The target is an HPr-rel-A system PqqD family protein from Bacteroidota.

Target sequence: MKITEDIKISDNGFVFNSRTGDSFNLNPFALELMKNIEAEKSFDQIKTEVMEKYDIDDLSFEKDFYEFCALLKHHQIVLQDNPLDFK

Starting nanobody binder, numbered sequentially: EVQLVESGGGLVQPGGSLRLSCAASGFSFEIFGMSWVRQAPGKGLEWIGRIWNDDITDYNPSLESLVTISRDNSKNTLYLQMNSLRAEDTATYYCARESFFYSEDPIEGLDYWGQGTTVTVSS

Predicted starting complex, target first:
Amino acid sequence: MKITEDIKISDNGFVFNSRTGDSFNLNPFALELMKNIEAEKSFDQIKTEVMEKYDIDDLSFEKDFYEFCALLKHHQIVLQDNPLDFK
Amino acid sequence: EVQLVESGGGLVQPGGSLRLSCAASGFSFEIFGMSWVRQAPGKGLEWIGRIWNDDITDYNPSLESLVTISRDNSKNTLYLQMNSLRAEDTATYYCARESFFYSEDPIEGLDYWGQGTTVTVSS
Repeated sequence: MKITEDIKISDNGFVFNSRTGDSFNLNPFALELMKNIEAEKSFDQIKTEVMEKYDIDDLSFEKDFYEFCALLKHHQIVLQDNPLDFK
Repeated sequence: EVQLVESGGGLVQPGGSLRLSCAASGFSFEIFGMSWVRQAPGKGLEWIGRIWNDDITDYNPSLESLVTISRDNSKNTLYLQMNSLRAEDTATYYCARESFFYSEDPIEGLDYWGQGTTVTVSS
């Protein structure tokens, strides 16, 4: 999964999509996820780090992460594959 | 399935205090922001405030002195403390989950809502 070149992300979570002209804000956790995706971490690396920081279960995180990635596609932040295709 | 269940509503005298709870299930509570919203009888929705997953809070300026939002991630529970209650605070109070993406309209970013708990402030 790759973030398009049209996306600008502020340190405070403000996002501007120059392709669509849309802007929005990421919650603090979503901003953390976006930084990990920009760093090209795998789903397994992201999950390991999240589960070390938060007391959440595996299946709930997987569902919530899929939901996040669907939002990324909806806002045209990513133009390609479902992130749960990380194998 | 995402479920939010509010509790703690009831009758309280003017000047009194009340703490509402919201029990969350079906999602990773600890990684989502949460909000409280109220609706007085015959009125529109009024956003009260939110708490992010890093415990930073944002409040409706008109209510900031009267309310405190907190969370207990070990119990998957959101709280609303209300003080110095007035008759105009009579409303149904809802908890709601913040989407990962939010906008300047604080209600627009709320994706799941509880059924509400009713607070009546009366002598």

Every structure and binding outcome here comes from computation rather than experiment.

What does Phe27Tyr/Ile31Arg/Arg97His do to the starting binder?

Prediction: It is expected to reduce affinity sharply, and no reliable complex emerges. Arg31 brings charge where isoleucine lies against target Phe29 and Tyr54, while histidine probably cannot keep Arg97's salt bridge to target Glu67. The starting binder remains the parent sequence, the best design so far, on which the next variant is built.

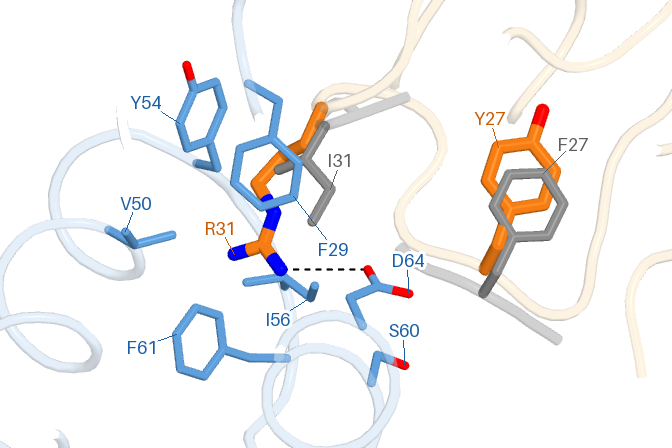
Ile31Arg and Phe27Tyr near target Phe29, Tyr54 and Asp64, with old side chains gray, new ones orange and target residues blue. In every panel, a dashed line is a polar contact in that particular model; only those that persist from model to model count as bonds in the text.

How does Glu30Ala/Phe32Ser/Phe100Leu/Phe101Ile fare?

Prediction: This variant is predicted to bind worse. Ile101 loses phenylalanine's reach to target Phe68, Leu72, His75 and Ile77, and Leu100 also covers less surface. Ala30 gives up a hydrogen bond to the target's Asp55 backbone, and Ser32 leaves target Asp64. Any of these losses could contribute.

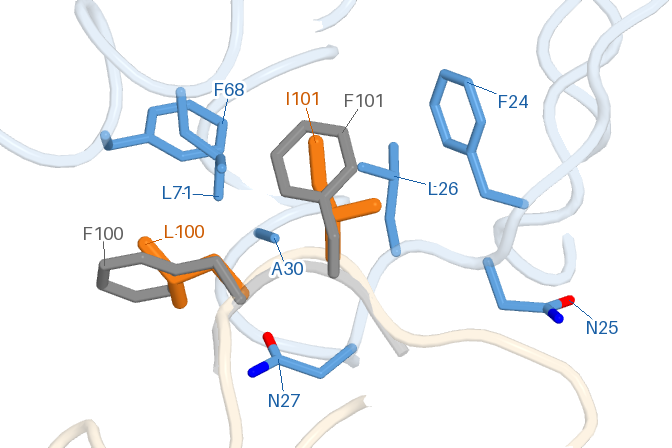
Phe101Ile and Phe100Leu near target Phe24, Leu26, Phe68 and Leu71.

What about Glu30Phe/Ile31Val/Phe100Val?

Prediction: It is predicted to be strongly deleterious, leaving the binder's placement uncertain. Valine may be too short to replace Phe100 against target Phe29, Ala30, Phe68 and Leu71, though the CDR1 changes beside target Tyr54 could also matter.

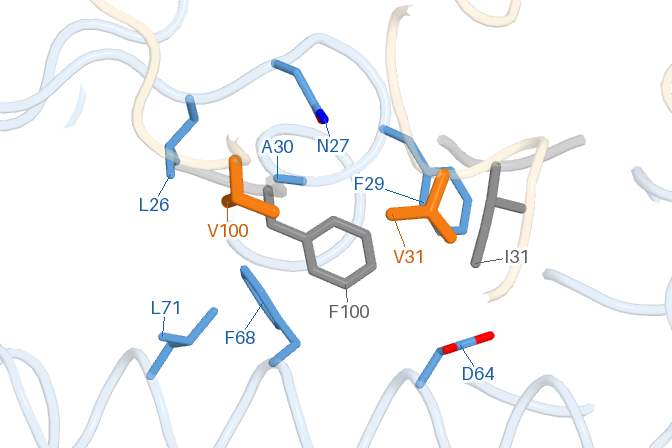
Phe100Val and Ile31Val near target Phe29, Ala30 and Phe68.

Where does Phe27Lys/Phe32Asn/Asn53Ile lead?

Prediction: These changes are predicted to destabilize the complex. Lys27 gains a salt bridge to target Glu67, but Asn32 only grazes target Asp64, and Ile53 loses a hydrogen bond to the target's Phe29 backbone. The new charge pair apparently does not compensate.

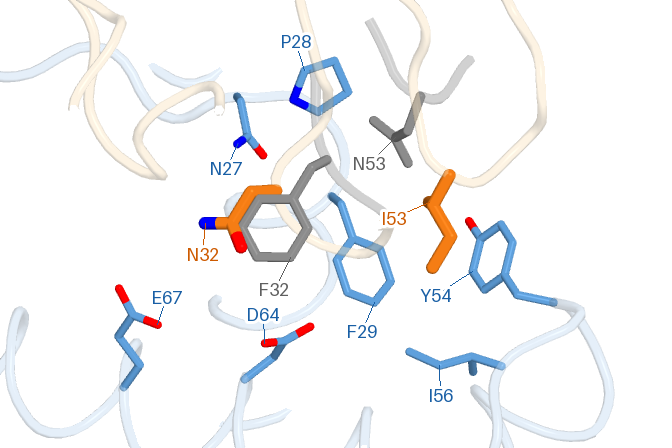
Asn53Ile and Phe32Asn near target Phe29, Tyr54 and Asp64.

What follows from Glu30Tyr/Phe32His/Phe100Ser/Tyr102Asn?

Prediction: The variant is predicted to bind far worse, with no dependable binding geometry. Small polar residues replace Phe100 on the hydrophobic patch and Tyr102 along target Asn25, Leu26 and Asn27. Lost packing is a plausible cause, but the four changes cannot be separated.

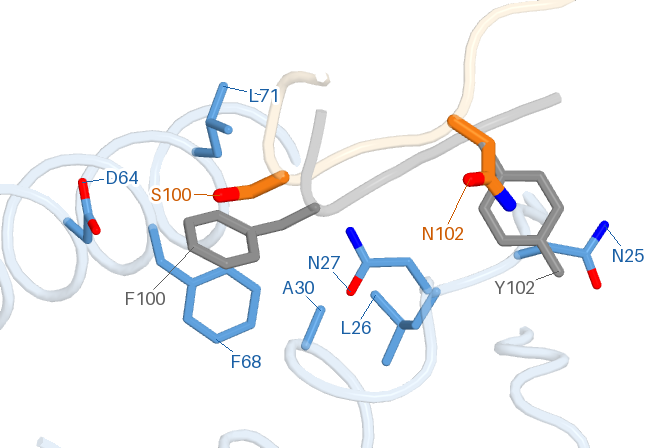
Phe100Ser and Tyr102Asn near target Asn25, Asn27 and Phe68.

What happens with Ile31Tyr alone?

Prediction: It is expected to reduce affinity. Tyrosine keeps contact with target Phe29 and Tyr54 and adds Ile56, but binder Asn53 and Trp52 lose contacts. The larger side chain may fit this space less comfortably, though the contacts do not settle the cause.

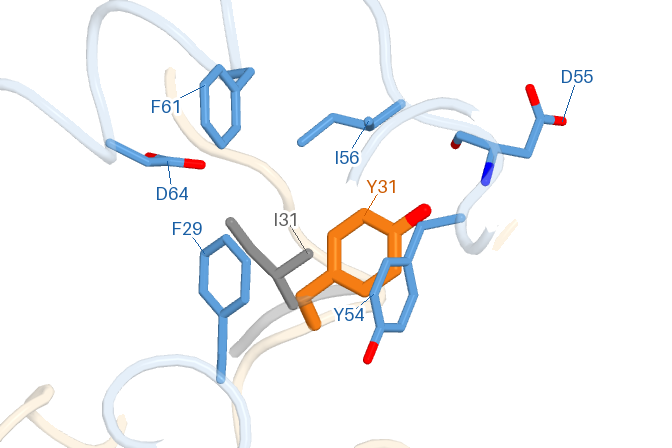
Ile31Tyr near target Phe29, Tyr54 and Ile56.

And Gly33Phe alone?

Prediction: It is expected to enhance affinity. Glycine scarcely reaches target Asn27, whereas the ring rests on Asn27 and Pro28, probably filling unused space. Binder Ile31 also gains a backbone hydrogen bond to target Asn27, although binder Asn53 lets go of target Phe29. This variant becomes the parent sequence.

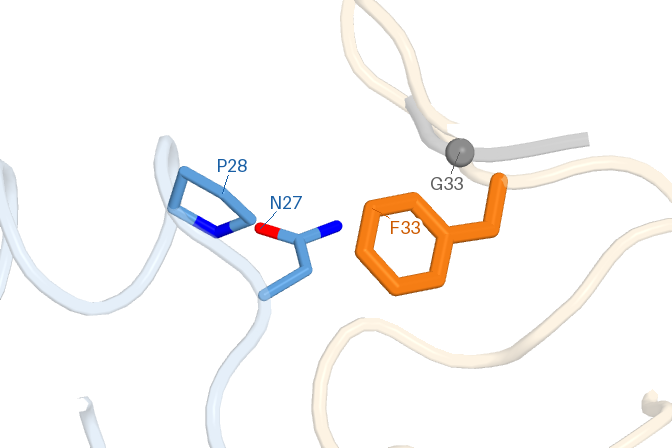
Gly33Phe near target Asn27 and Pro28.

How does Glu30Ala/Phe33Gly/Ser99Pro/Phe101Ile compare?

Prediction: It is predicted to be roughly neutral. Ala30, Gly33 and Ile101 all shed contacts, and Pro99 only brushes the target. Binder Ser28 and Ile31 gain contacts with target Phe61, which may compensate, but the result is not clearly explained. The parent sequence stays.

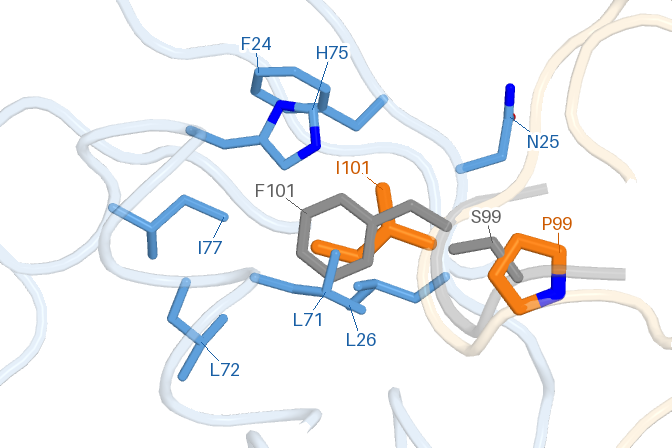
Phe101Ile and Ser99Pro near target Phe24, Leu26, Leu71 and His75.

What does Phe100Arg do?

Prediction: This single change is predicted to destabilize the complex severely, and no trustworthy arrangement is found. Phe100 sits among target Phe29, Ala30, Phe68 and Leu71. Burying a charge there is probably costly, even with acidic residues nearby.

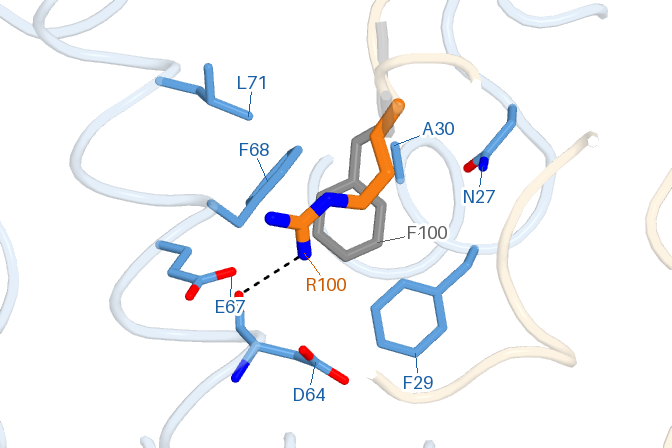
Phe100Arg near target Phe29, Asp64, Phe68 and Leu71.

What should we expect from Ser28Ala/Glu30Ala/Phe33Gly/Phe101Ile?

Prediction: It is predicted to be deleterious. Three changes are shared with the roughly neutral variant, and again they shed contacts. Ala28 additionally removes serine's side-chain hydrogen bond to target Asp64. That suggests the hydroxyl is useful, although this variant also lacks Pro99.

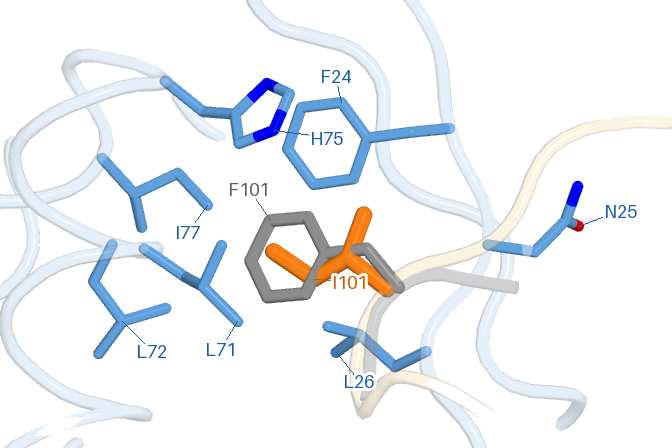
Phe101Ile near target Phe24, Leu26, Leu71 and His75.

How about Phe27Arg/Ser28Thr/Phe33Val/Arg97Ser?

Prediction: The set is expected to reduce affinity greatly, and the binder cannot be placed reliably. Ser97 cannot form the salt bridge to target Glu67, and Val33 offers target Asn27 and Pro28 less surface. The other two changes may disturb bonding around target Asp64.

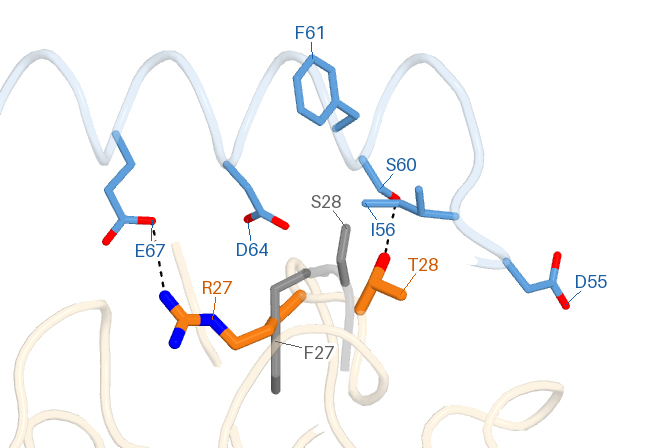
Ser28Thr and Phe27Arg near target Ile56, Asp64 and Glu67.

Where does Glu30Val/Phe33Leu/Arg97His/Tyr102Ser take us?

Prediction: This variant is predicted to bind much worse. His97 loses the salt bridge, Val30 the hydrogen bond to target Asp55, and Leu33 the contact with target Pro28. Ser102 keeps the backbone hydrogen bond to target Asn25 but none of tyrosine's packing. These losses probably add up.

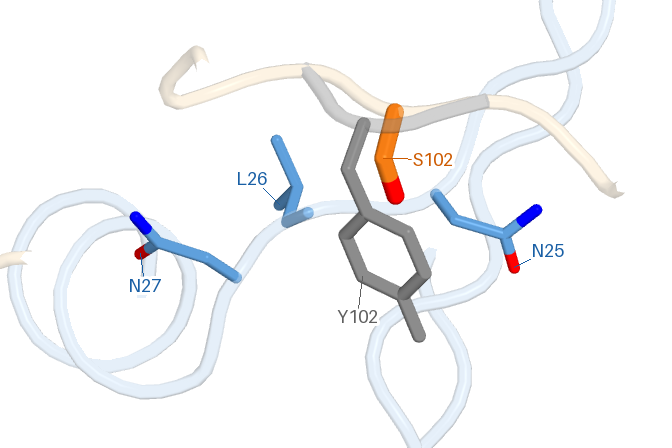
Tyr102Ser near target Asn25, Leu26 and Asn27.

What comes of Ser28Gly/Ile31Leu/Arg97Ser/Phe100Tyr?

Prediction: It is predicted to be highly deleterious, with no convincing model of the complex. Gly28 and Ser97 remove side chains that bond to target Asp64 and Glu67, while Tyr100 brings a hydroxyl to a largely nonpolar site. Either effect, or the reshaped side chain at 31, could be responsible.

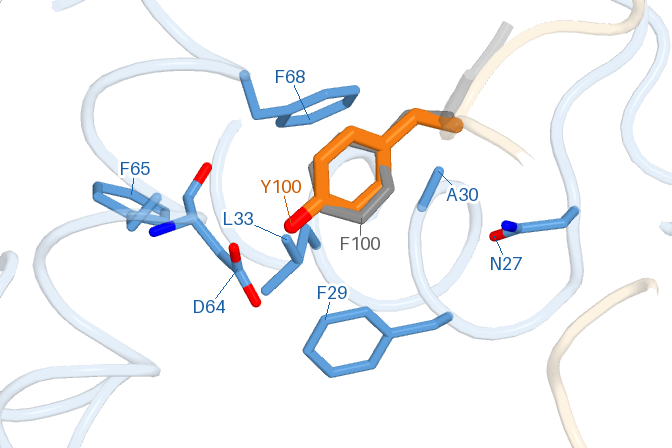
Phe100Tyr near target Phe29, Ala30 and Phe68.

And what of Gly26Gln?

Prediction: It is predicted to be about neutral. Both glycine and glutamine merely skim target Lys63, suggesting that this position lies at the rim of the interface. The change is not carried forward.

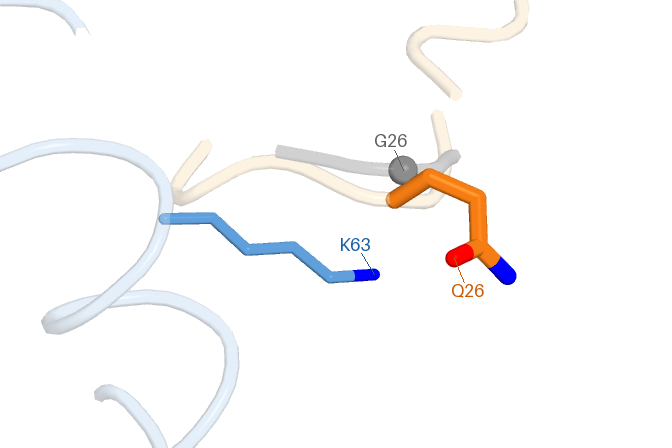
Gly26Gln near target Lys63.

How does Phe33Arg/Arg97Phe/Ser99Tyr/Asp111Ser turn out?

Prediction: These changes are predicted to destabilize the complex greatly, leaving its structure in doubt. Ser111 removes a negative charge near target Glu67, which might help, but Phe97 cannot form a salt bridge to that glutamate. Replacing the Phe33 ring and adding bulk at 99 may also be costly.

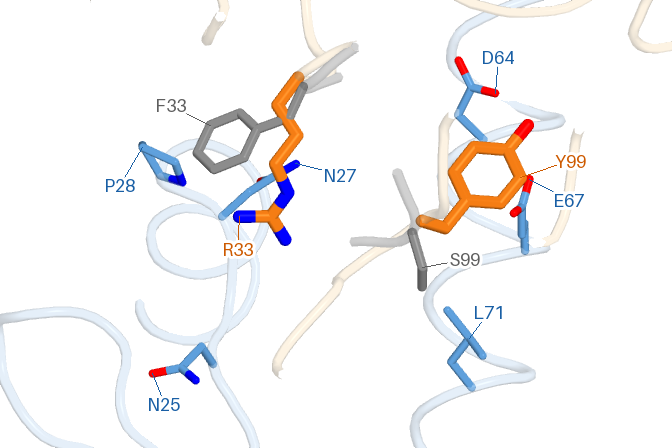
Phe33Arg and Ser99Tyr, laid onto the parent sequence's pose, near target Asn27, Pro28 and Leu71.

What is the effect of Ser28His/Trp52Val/Phe100Tyr?

Prediction: It is expected to reduce affinity steeply. His28 loses both of serine's hydrogen bonds to target Asp64, and binder Ile31 and Phe32 also leave that residue. Val52 has no lasting contact, while Tyr100 retains most of phenylalanine's. This points toward the losses at Asp64, without clearing the other changes.

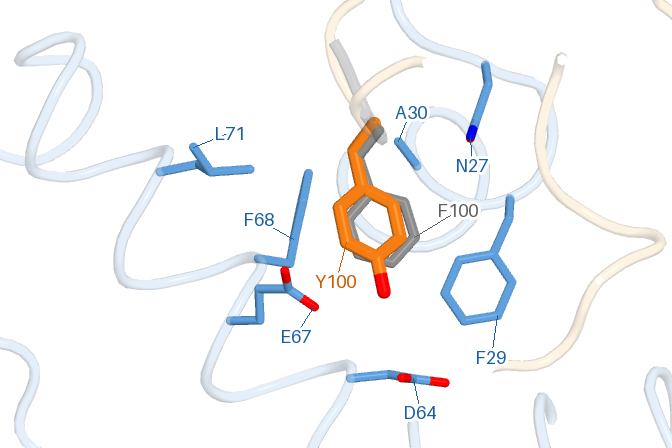
Phe100Tyr near target Phe29, Glu67, Phe68 and Leu71.

What happens with Phe100Leu/Phe101Met/Glu104Gly?

Prediction: The variant is predicted to bind better. Leu100 keeps the backbone hydrogen bond to target Asn27 and still meets Phe29 and Phe68. Met101 retains all of phenylalanine's partners except target Phe68, and position 104 stays peripheral. Since contacts shrink, they do not explain the gain; flexible hydrophobic side chains may simply fit with less strain. All three changes enter the parent sequence.

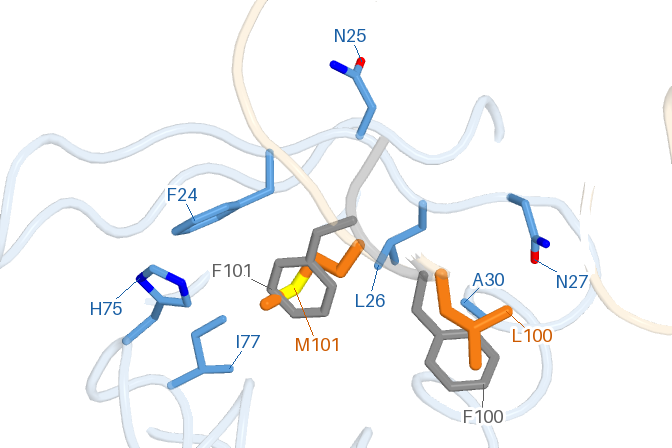
Phe101Met and Phe100Leu near target Phe24, Leu26, His75 and Ile77.

How does Phe27Thr/Glu30Arg/Tyr102Lys/Ser103Gly fare?

Prediction: It is predicted to stabilize the complex. Thr27 makes a hydrogen bond to target Asp64, and Arg30 lies against target Tyr54 and bonds to its backbone; both replace glancing contacts. Lys102 keeps the backbone bond to target Asn25, and Gly103 remains marginal. Binder Arg97 adds a salt bridge to Asp64, and Trp52 gains target Phe29 and Tyr54. Better polar pairing with this acidic surface may explain the gain, and all four changes are kept.

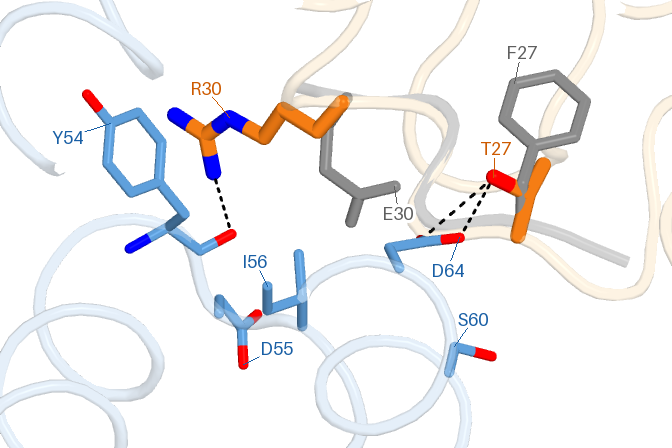
Glu30Arg and Phe27Thr near target Tyr54, Asp55 and Asp64.

The best design overall carries Phe27Thr/Glu30Arg/Gly33Phe/Phe100Leu/Phe101Met/Tyr102Lys/Ser103Gly/Glu104Gly and is predicted to bind far better than the start, with a confidently modelled interface.

Final sequence: EVQLVESGGGLVQPGGSLRLSCAASGTSFRIFFMSWVRQAPGKGLEWIGRIWNDDITDYNPSLESLVTISRDNSKNTLYLQMNSLRAEDTATYYCARESLMKGGDPIEGLDYWGQGTTVTVSS

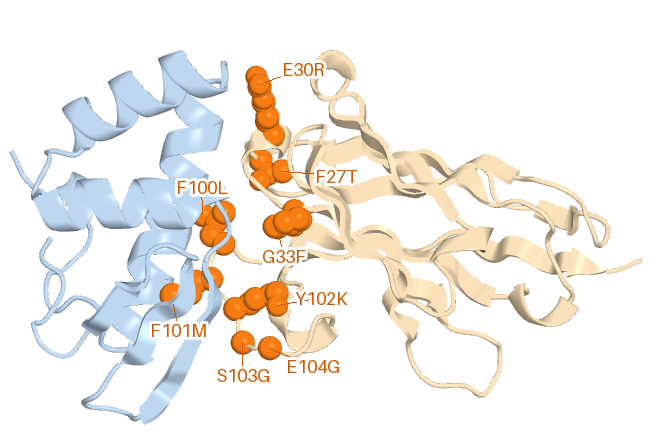
The final complex, with the target pale blue, the binder pale orange and side chains that differ from the start as orange spheres.

So what does this target want from a binder? The predictions favor sizable hydrophobic side chains at binder positions 100 and 101, here leucine against target Phe29 and Phe68, and methionine among target Phe24, Leu26, Leu71 and Ile77. Backbone hydrogen bonds from binder 100 and 102 hold this loop to target Asn27 and Asn25. In CDR1, they favor isoleucine at 31 and phenylalanine at 33, the only gain traced to a single change. The target's acidic Asp64 and Glu67 are best met by small hydroxyl-bearing residues at binder 27 and 28 and arginine at 97, with Arg30 reaching target Tyr54.

The predictions disfavor arginine at 100 and tyrosine at 31, each tested alone. With less certainty, because the changes come in groups, they also argue against replacing Ser28 or Arg97 and against valine, serine or tyrosine at 100.